A small alanine on a helix lies at the heart of this site, with loops to either side. It belongs to the target, a ubiquitin-like domain-containing protein from Cyanophyceae.

The target's sequence: MSQTVRMYIQYVDGTDQLFEWDPEPAGTESANMVSHLQKMLHEDSVLLEMGDKLLILRKETIKTFEITPVPTKLPATTIHNVRLVE

The starting minibinder, our first baseline: HPALRLDGPLTAAVKAQIRAQFRRDARRLIEEEGGLLPSELDLAQAAIDRVGENVNDFLEDQEDPDMVEAHYPEFVGGALKYFLHLRAERAAQ

Computed backbone of the complex, before any changes:
Amino acid sequence: MSQTVRMYIQYVDGTDQLFEWDPEPAGTESANMVSHLQKMLHEDSVLLEMGDKLLILRKETIKTFEITPVPTKLPATTIHNVRLVE
Amino acid sequence: HPALRLDGPLTAAVKAQIRAQFRRDARRLIEEEGGLLPSELDLAQAAIDRVGENVNDFLEDQEDPDMVEAHYPEFVGGALKYFLHLRAERAAQ
């Protein structure tokens, strides 16, 4: 069963948004997400095609973003098994 | 799924070799595991082309050969999965 990919963004101004899309039938969403994340490291904007518009998110406005589900293969620089201490 | 082993940096030439190897490995996997019929060659090509676009995107800014090795089976297996998806769609027509 393919899971919808969700991207939750917190902006530096305190607002937030949730984006989602369905993975393609090839099932390469983990690799595709790695590709997207790597491009975000080198680009000033994240581009989201939403059917009726292209949303251009300026990287400088993004505080954090969260991806679910976790990609099955992550970059070697990933710190694993982190627990949030509250 | 077929494994890839890389000995050096990801030059443009190495990336071209990886793309070519992907197309060969994907076709072979579809033939061997997918039970490819002559009437389905268009579907196999479409699947290889579509996933090949994902391979191209992945390799475009990739500098770490270990990441390529780690994800390569996913791409090759993905071509088979997409081929089977296209076959199921045609059968439902």
């Amino acid at each position: 069963m393919s899971q919808t990919v969700r991207m939750y963004i917190q902006y530096v101004d305190g607002t937030d948004q949730l984006f989602e899309w369905d993975p393609e039938p090839a099932g390469t969403e983990s690799a595709n997400m790695v590709s997207h994340l790597q491009k975000m490291l080198h680009e000033d904007s994240v581009l989201l095609e939403m059917g009726d518009k292209l949303l251009i998110l300026r990287k400088e406005t993004i505080k954090t973003f969260e991806i679910t589900p976790v990609p099955t293969k992550l970059p070697a620089t990933t710190i694993h098994n982190v627990r949030l201490v509250e | 799924h077929p494994a890839l082993r890389l000995d050096g940096p990801l030059t443009a030439a190495v990336k071209a070799q990886i793309r070519a190897q992907f197309r060969r490995d994907a076709r072979r996997l579809i033939e061997e595991e997918g039970g490819l019929l002559p009437s389905e060659l268009d579907l196999a090509q479409a699947a290889i082309d579509r996933v090949g676009e994902n391979v191209n995107d992945f390799l475009e800014d990739q500098e770490d050969p270990d990441m390529v090795e780690a994800h390569y089976p996913e791409f090759v297996g993905g071509a088979l999965k997409y081929f089977l998806h296209l076959r199921a769609e045609r059968a439902a027509q």

Every structure here is predicted, and every binding outcome is inferred from those structures, not measured. The binder uses its second and third helices to surround that alanine, the target's Ala31.

What happens to affinity when H85Y is introduced into the binder's third helix? Predicted affinity holds steady. Histidine and tyrosine both rest against the target's Pro25, so either flat ring seems to serve. The baseline keeps His85.

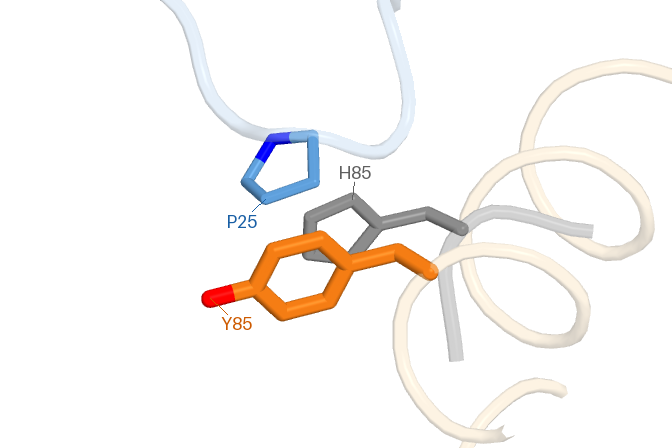
H85Y beside the target's Pro25, with the old side chain gray, the new one orange and target residues blue. These views use one predicted model apiece and draw its polar contacts as dashes; the text counts only contacts that most of the models share.

Would A70K make the binder better? Probably not; it looks far worse in the prediction. Ala70, in the binder's third helix, makes a backbone hydrogen bond with the target's Lys73. The variant has no reliable pose, so crowding or repulsion between the lysines is only a guess.

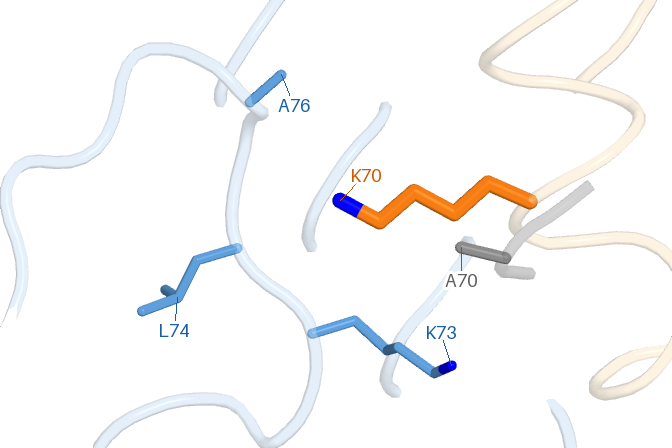
A70K with the target's Lys73, Leu74 and Ala76.

Is E74N a help, a hindrance, or neither? A large hindrance, as modelled. From the binder's third helix, Glu74 lies against the target's Thr28 and Ala31 and hydrogen-bonds to the backbone of Ser30 and Ala31. Asparagine is both shorter and uncharged, and without a trustworthy pose this step cannot separate the two effects.

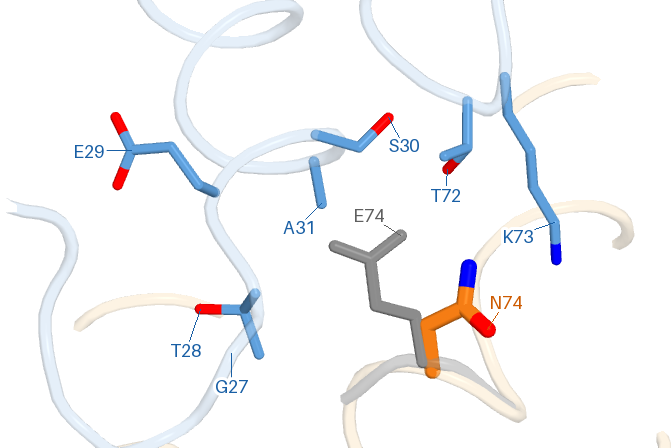
E74N laid onto the earlier design's pose, near the target's Thr28, Ser30 and Ala31.

How does affinity respond to H71Y? Predicted affinity rises sharply, and this becomes the baseline. His71, in the binder's third helix, touches the target's Ala31 and Lys73. Tyrosine keeps both, reaches Ser30 and Val34, and hydrogen-bonds to the Lys73 backbone. Its larger ring probably fills the space between the target's helix and loop, outweighing the loss of binder Glu74's bond to Ser30 and its packing against Ala31.

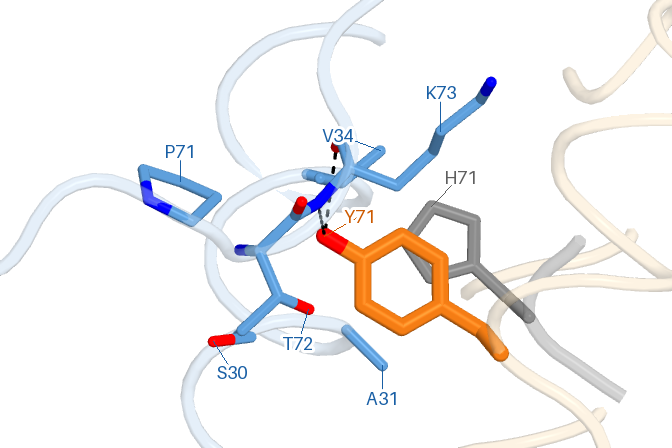
H71Y among the target's Ser30, Ala31, Val34 and Lys73.

Would L37P improve the binder? Probably not; the prediction looks unchanged. Neither leucine nor proline makes lasting contact with the target from this binder loop, so Leu37 stays.

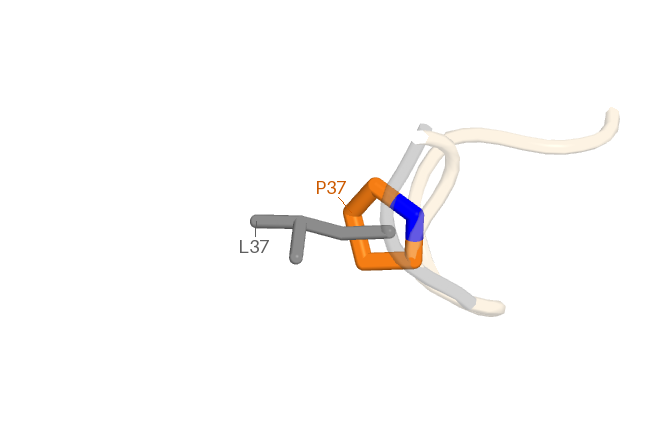
L37P, with no target residue close enough to be drawn.

What is your verdict on Y71N? A severe hindrance to predicted binding. The binder's Tyr71 spans the target's Ser30, Ala31, Val34 and Lys73, whereas the asparagine variant cannot be placed with confidence. A short amide is presumably too small to do the ring's job.

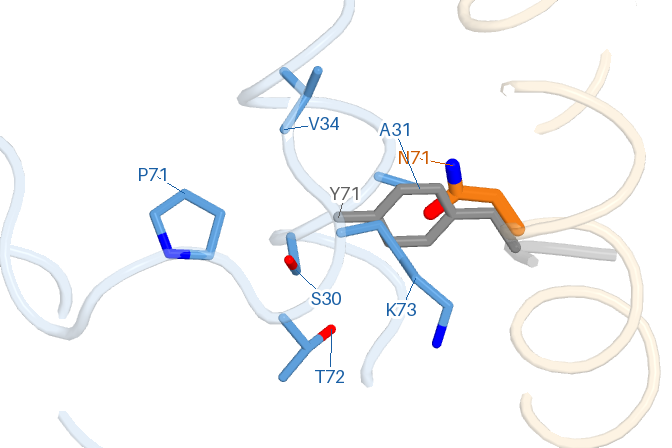
Y71N with the target's Ser30, Ala31, Val34 and Lys73.

What does G78W do to affinity? Computed affinity falls steeply. Gly78, in the binder's third helix, only grazes the target's Ala26 and Thr28. No dependable pose emerges for tryptophan, but the chains may pass too closely here to admit its bulk.

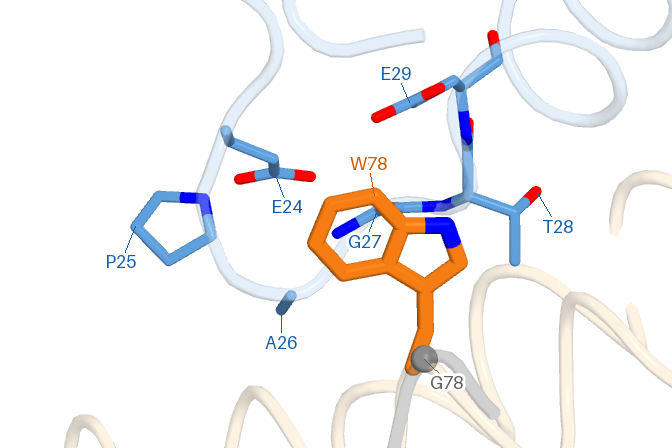
G78W beside the target's stretch from Glu24 to Glu29.

Would D61Y make a better binder? Probably, yes: the prediction plainly improves, and the mutation joins H71Y in the baseline. Asp61, in a binder loop, just brushes the target's Lys39 and His42. Tyrosine lies along Gln38, Lys39, His42 and Glu43, and hydrogen-bonds to Glu43. A broad, neutral ring likely suits this patch better than a short acid near a glutamate.

The binder's neighbouring residues adjust too. Asp57 trades its backbone hydrogen bond with the target's Lys39 for a salt bridge, Glu60 loses its own bridge to Lys39 and sits near the like-charged Glu43, and Gln62 lets go of Gln38.

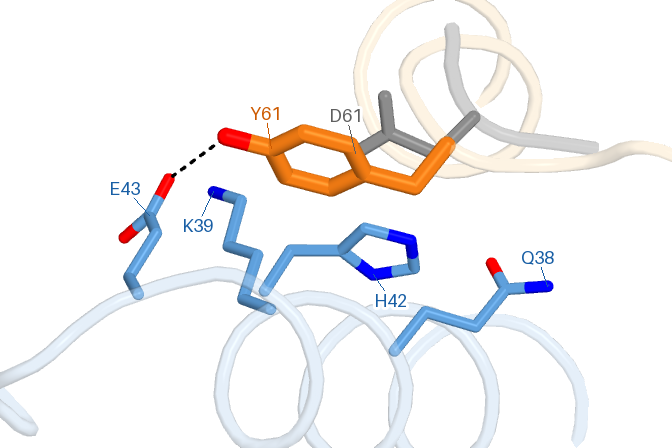
D61Y with the target's Gln38, Lys39, His42 and Glu43.

Does M67W help, hinder, or do neither? It greatly hinders predicted binding. Met67, in the binder's third helix, nestles among the target's Val34, Lys73, Leu74 and Pro75, and tryptophan keeps all but Lys73. Elsewhere, the binder's Asn54 and Glu74 gain contacts, but its Asn54, Tyr71 and Lys81 lose their respective bond to Glu24, bond to Ser30 and contact with Ala26. The rigid ring may be nudging the whole binder out of place.

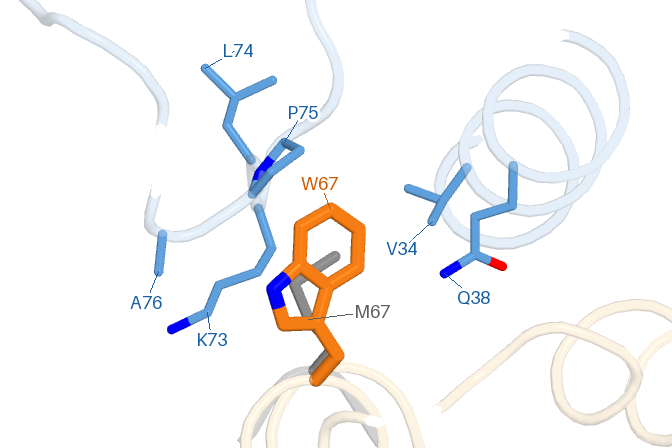
M67W among the target's Val34, Lys73, Leu74 and Pro75.

What happens to affinity with F58E? It is predicted to fall a long way. Phe58, in the binder's second helix, covers the target's Ala31 and Val34. Glutamate still meets Ala31 and bonds to Ser35, but gives up Val34, and the binder's Asp57 leaves its salt bridge with the target's Lys39 for His36. Putting a charge on a nonpolar patch probably costs more than new polar contacts repay.

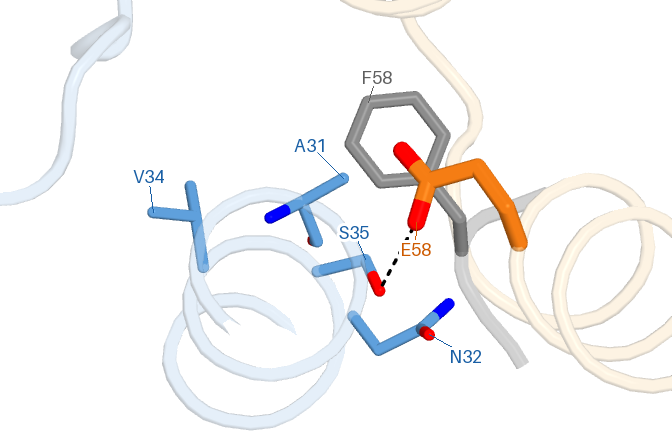
F58E with the target's Ala31, Asn32, Val34 and Ser35.

Would E74Q make the binder better? Probably not; it looks much the same as modelled, and Glu74 stays. Glutamine preserves the contact with the target's Thr28 and the hydrogen bond to the Ala31 backbone. Set beside the asparagine step, this suggests that reach matters more than charge here.

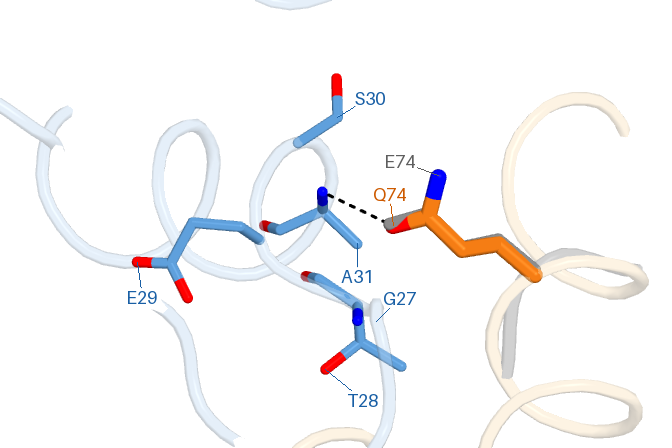
E74Q near the target's Thr28, Ser30 and Ala31.

How would you judge D57E: help, hindrance, or neither? Neither, really, by the prediction. Both acids form a salt bridge from the binder's second helix to the target's Lys39, whose flexibility may absorb the extra length. The baseline keeps Asp57.

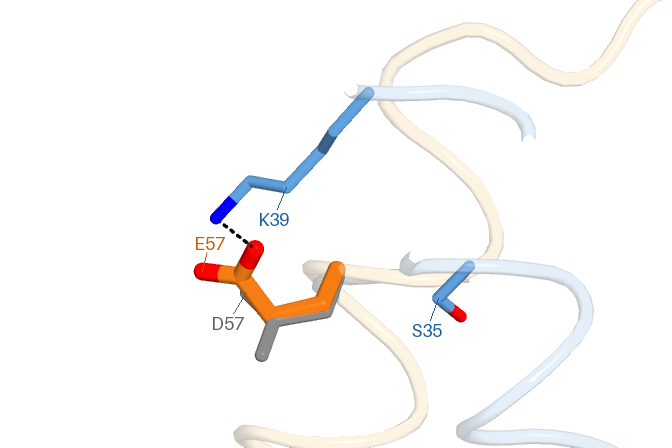
D57E beside the target's Ser35 and Lys39.

Where does affinity go with M67Y? Modelled affinity drops heavily. Like tryptophan, tyrosine retains the target's Val34, Leu74 and Pro75 but loses Lys73. It adds a hydrogen bond to the Leu74 backbone, and the binder's Gln62 regains its bond to the target's Gln38, so the contacts alone hardly explain the drop. Both rings may fit less well than flexible methionine.

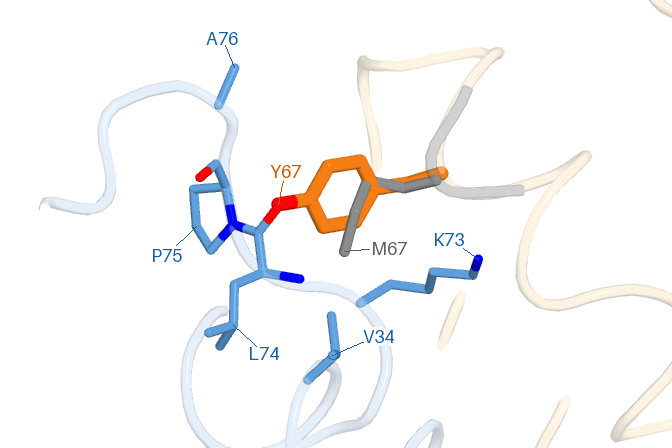
M67Y among the target's Val34, Lys73, Leu74 and Pro75.

Would the binder benefit from R50K? Probably not; predicted binding looks unchanged. Arginine and lysine each make a salt bridge from the binder's second helix to the target's Glu24, so either positive charge appears sufficient. Arg50 remains.

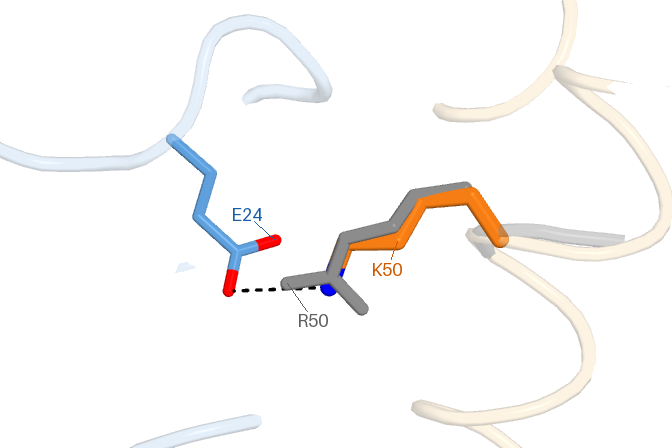
R50K with the target's Glu24.

Could you give a verdict on G78L? A major hindrance to computed binding. Where glycine skims the target's Ala26 and Thr28, leucine presses on Glu29. Meanwhile the binder's Asn54, Phe58 and Tyr61 lose their respective bond to Thr28 and contacts with Ala31 and Gln38. Together with the tryptophan step, this suggests that bulk here wedges the chains apart.

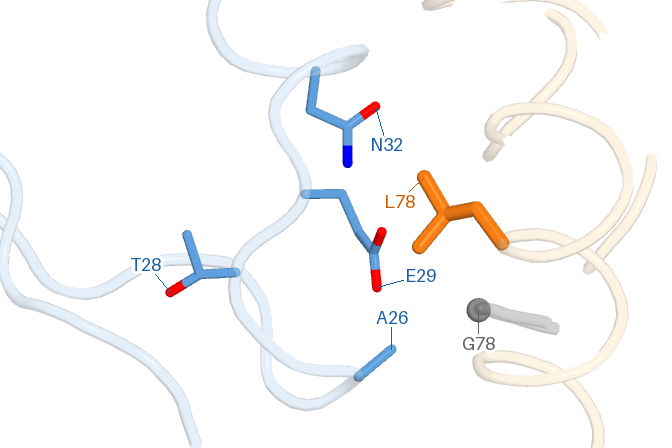
G78L with the target's Ala26, Thr28, Glu29 and Asn32.

What happens to affinity when Y71M is introduced? Predicted affinity falls sharply. Methionine still touches the target's Ser30, Ala31 and Lys73, but misses Val34 and lacks tyrosine's hydrogen bonds to Ser30 and the backbone of Thr72 and Lys73. The binder's Met67 also comes away from the target's Val34, Leu74 and Pro75, hinting that Tyr71 helps seat its neighbour.

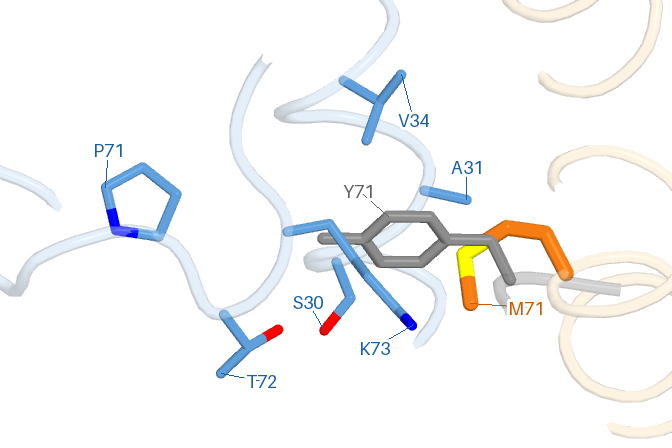
Y71M among the target's Ser30, Ala31, Val34, Thr72 and Lys73.

The best design overall is H71Y+D61Y, which has a confidently modelled interface and is predicted to bind far better than the start.

Its sequence: HPALRLDGPLTAAVKAQIRAQFRRDARRLIEEEGGLLPSELDLAQAAIDRVGENVNDFLEYQEDPDMVEAYYPEFVGGALKYFLHLRAERAAQ

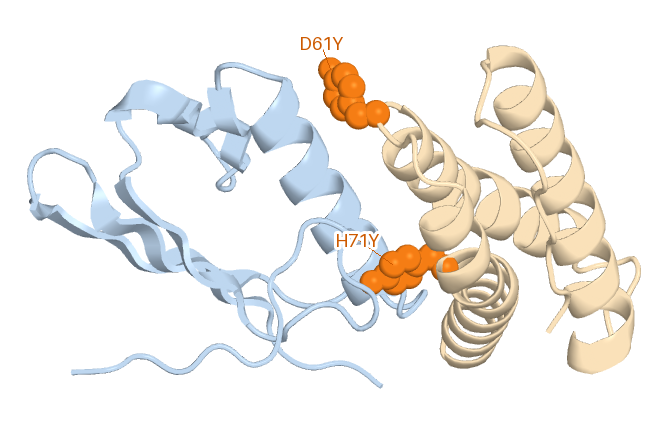
The whole final complex, with the target pale blue, the binder pale orange and the H71Y+D61Y side chains as orange spheres.

For this target, the predictions favor a binder that closely covers Ala31 and Val34. On the binder, that means a tyrosine at 71 offering both a ring and hydrogen bonds, a nonpolar ring such as Phe58, and a flexible methionine at 67. A further tyrosine at 61 extends the interface to the target's His42 and Glu43.

Around that core, the predictions accept some variety in the binder: glutamate or glutamine at 74 to reach the target's backbone, either acid at 57 for its Lys39, arginine or lysine at 50 for its Glu24, and histidine or tyrosine at 85 for its Pro25. They favor keeping the binder's Ala70 and Gly78, and avoiding lysine at 70, bulk at 78, large rings at 67, an acid at 58, a shortened side chain at 74, and the loss of the ring at 71.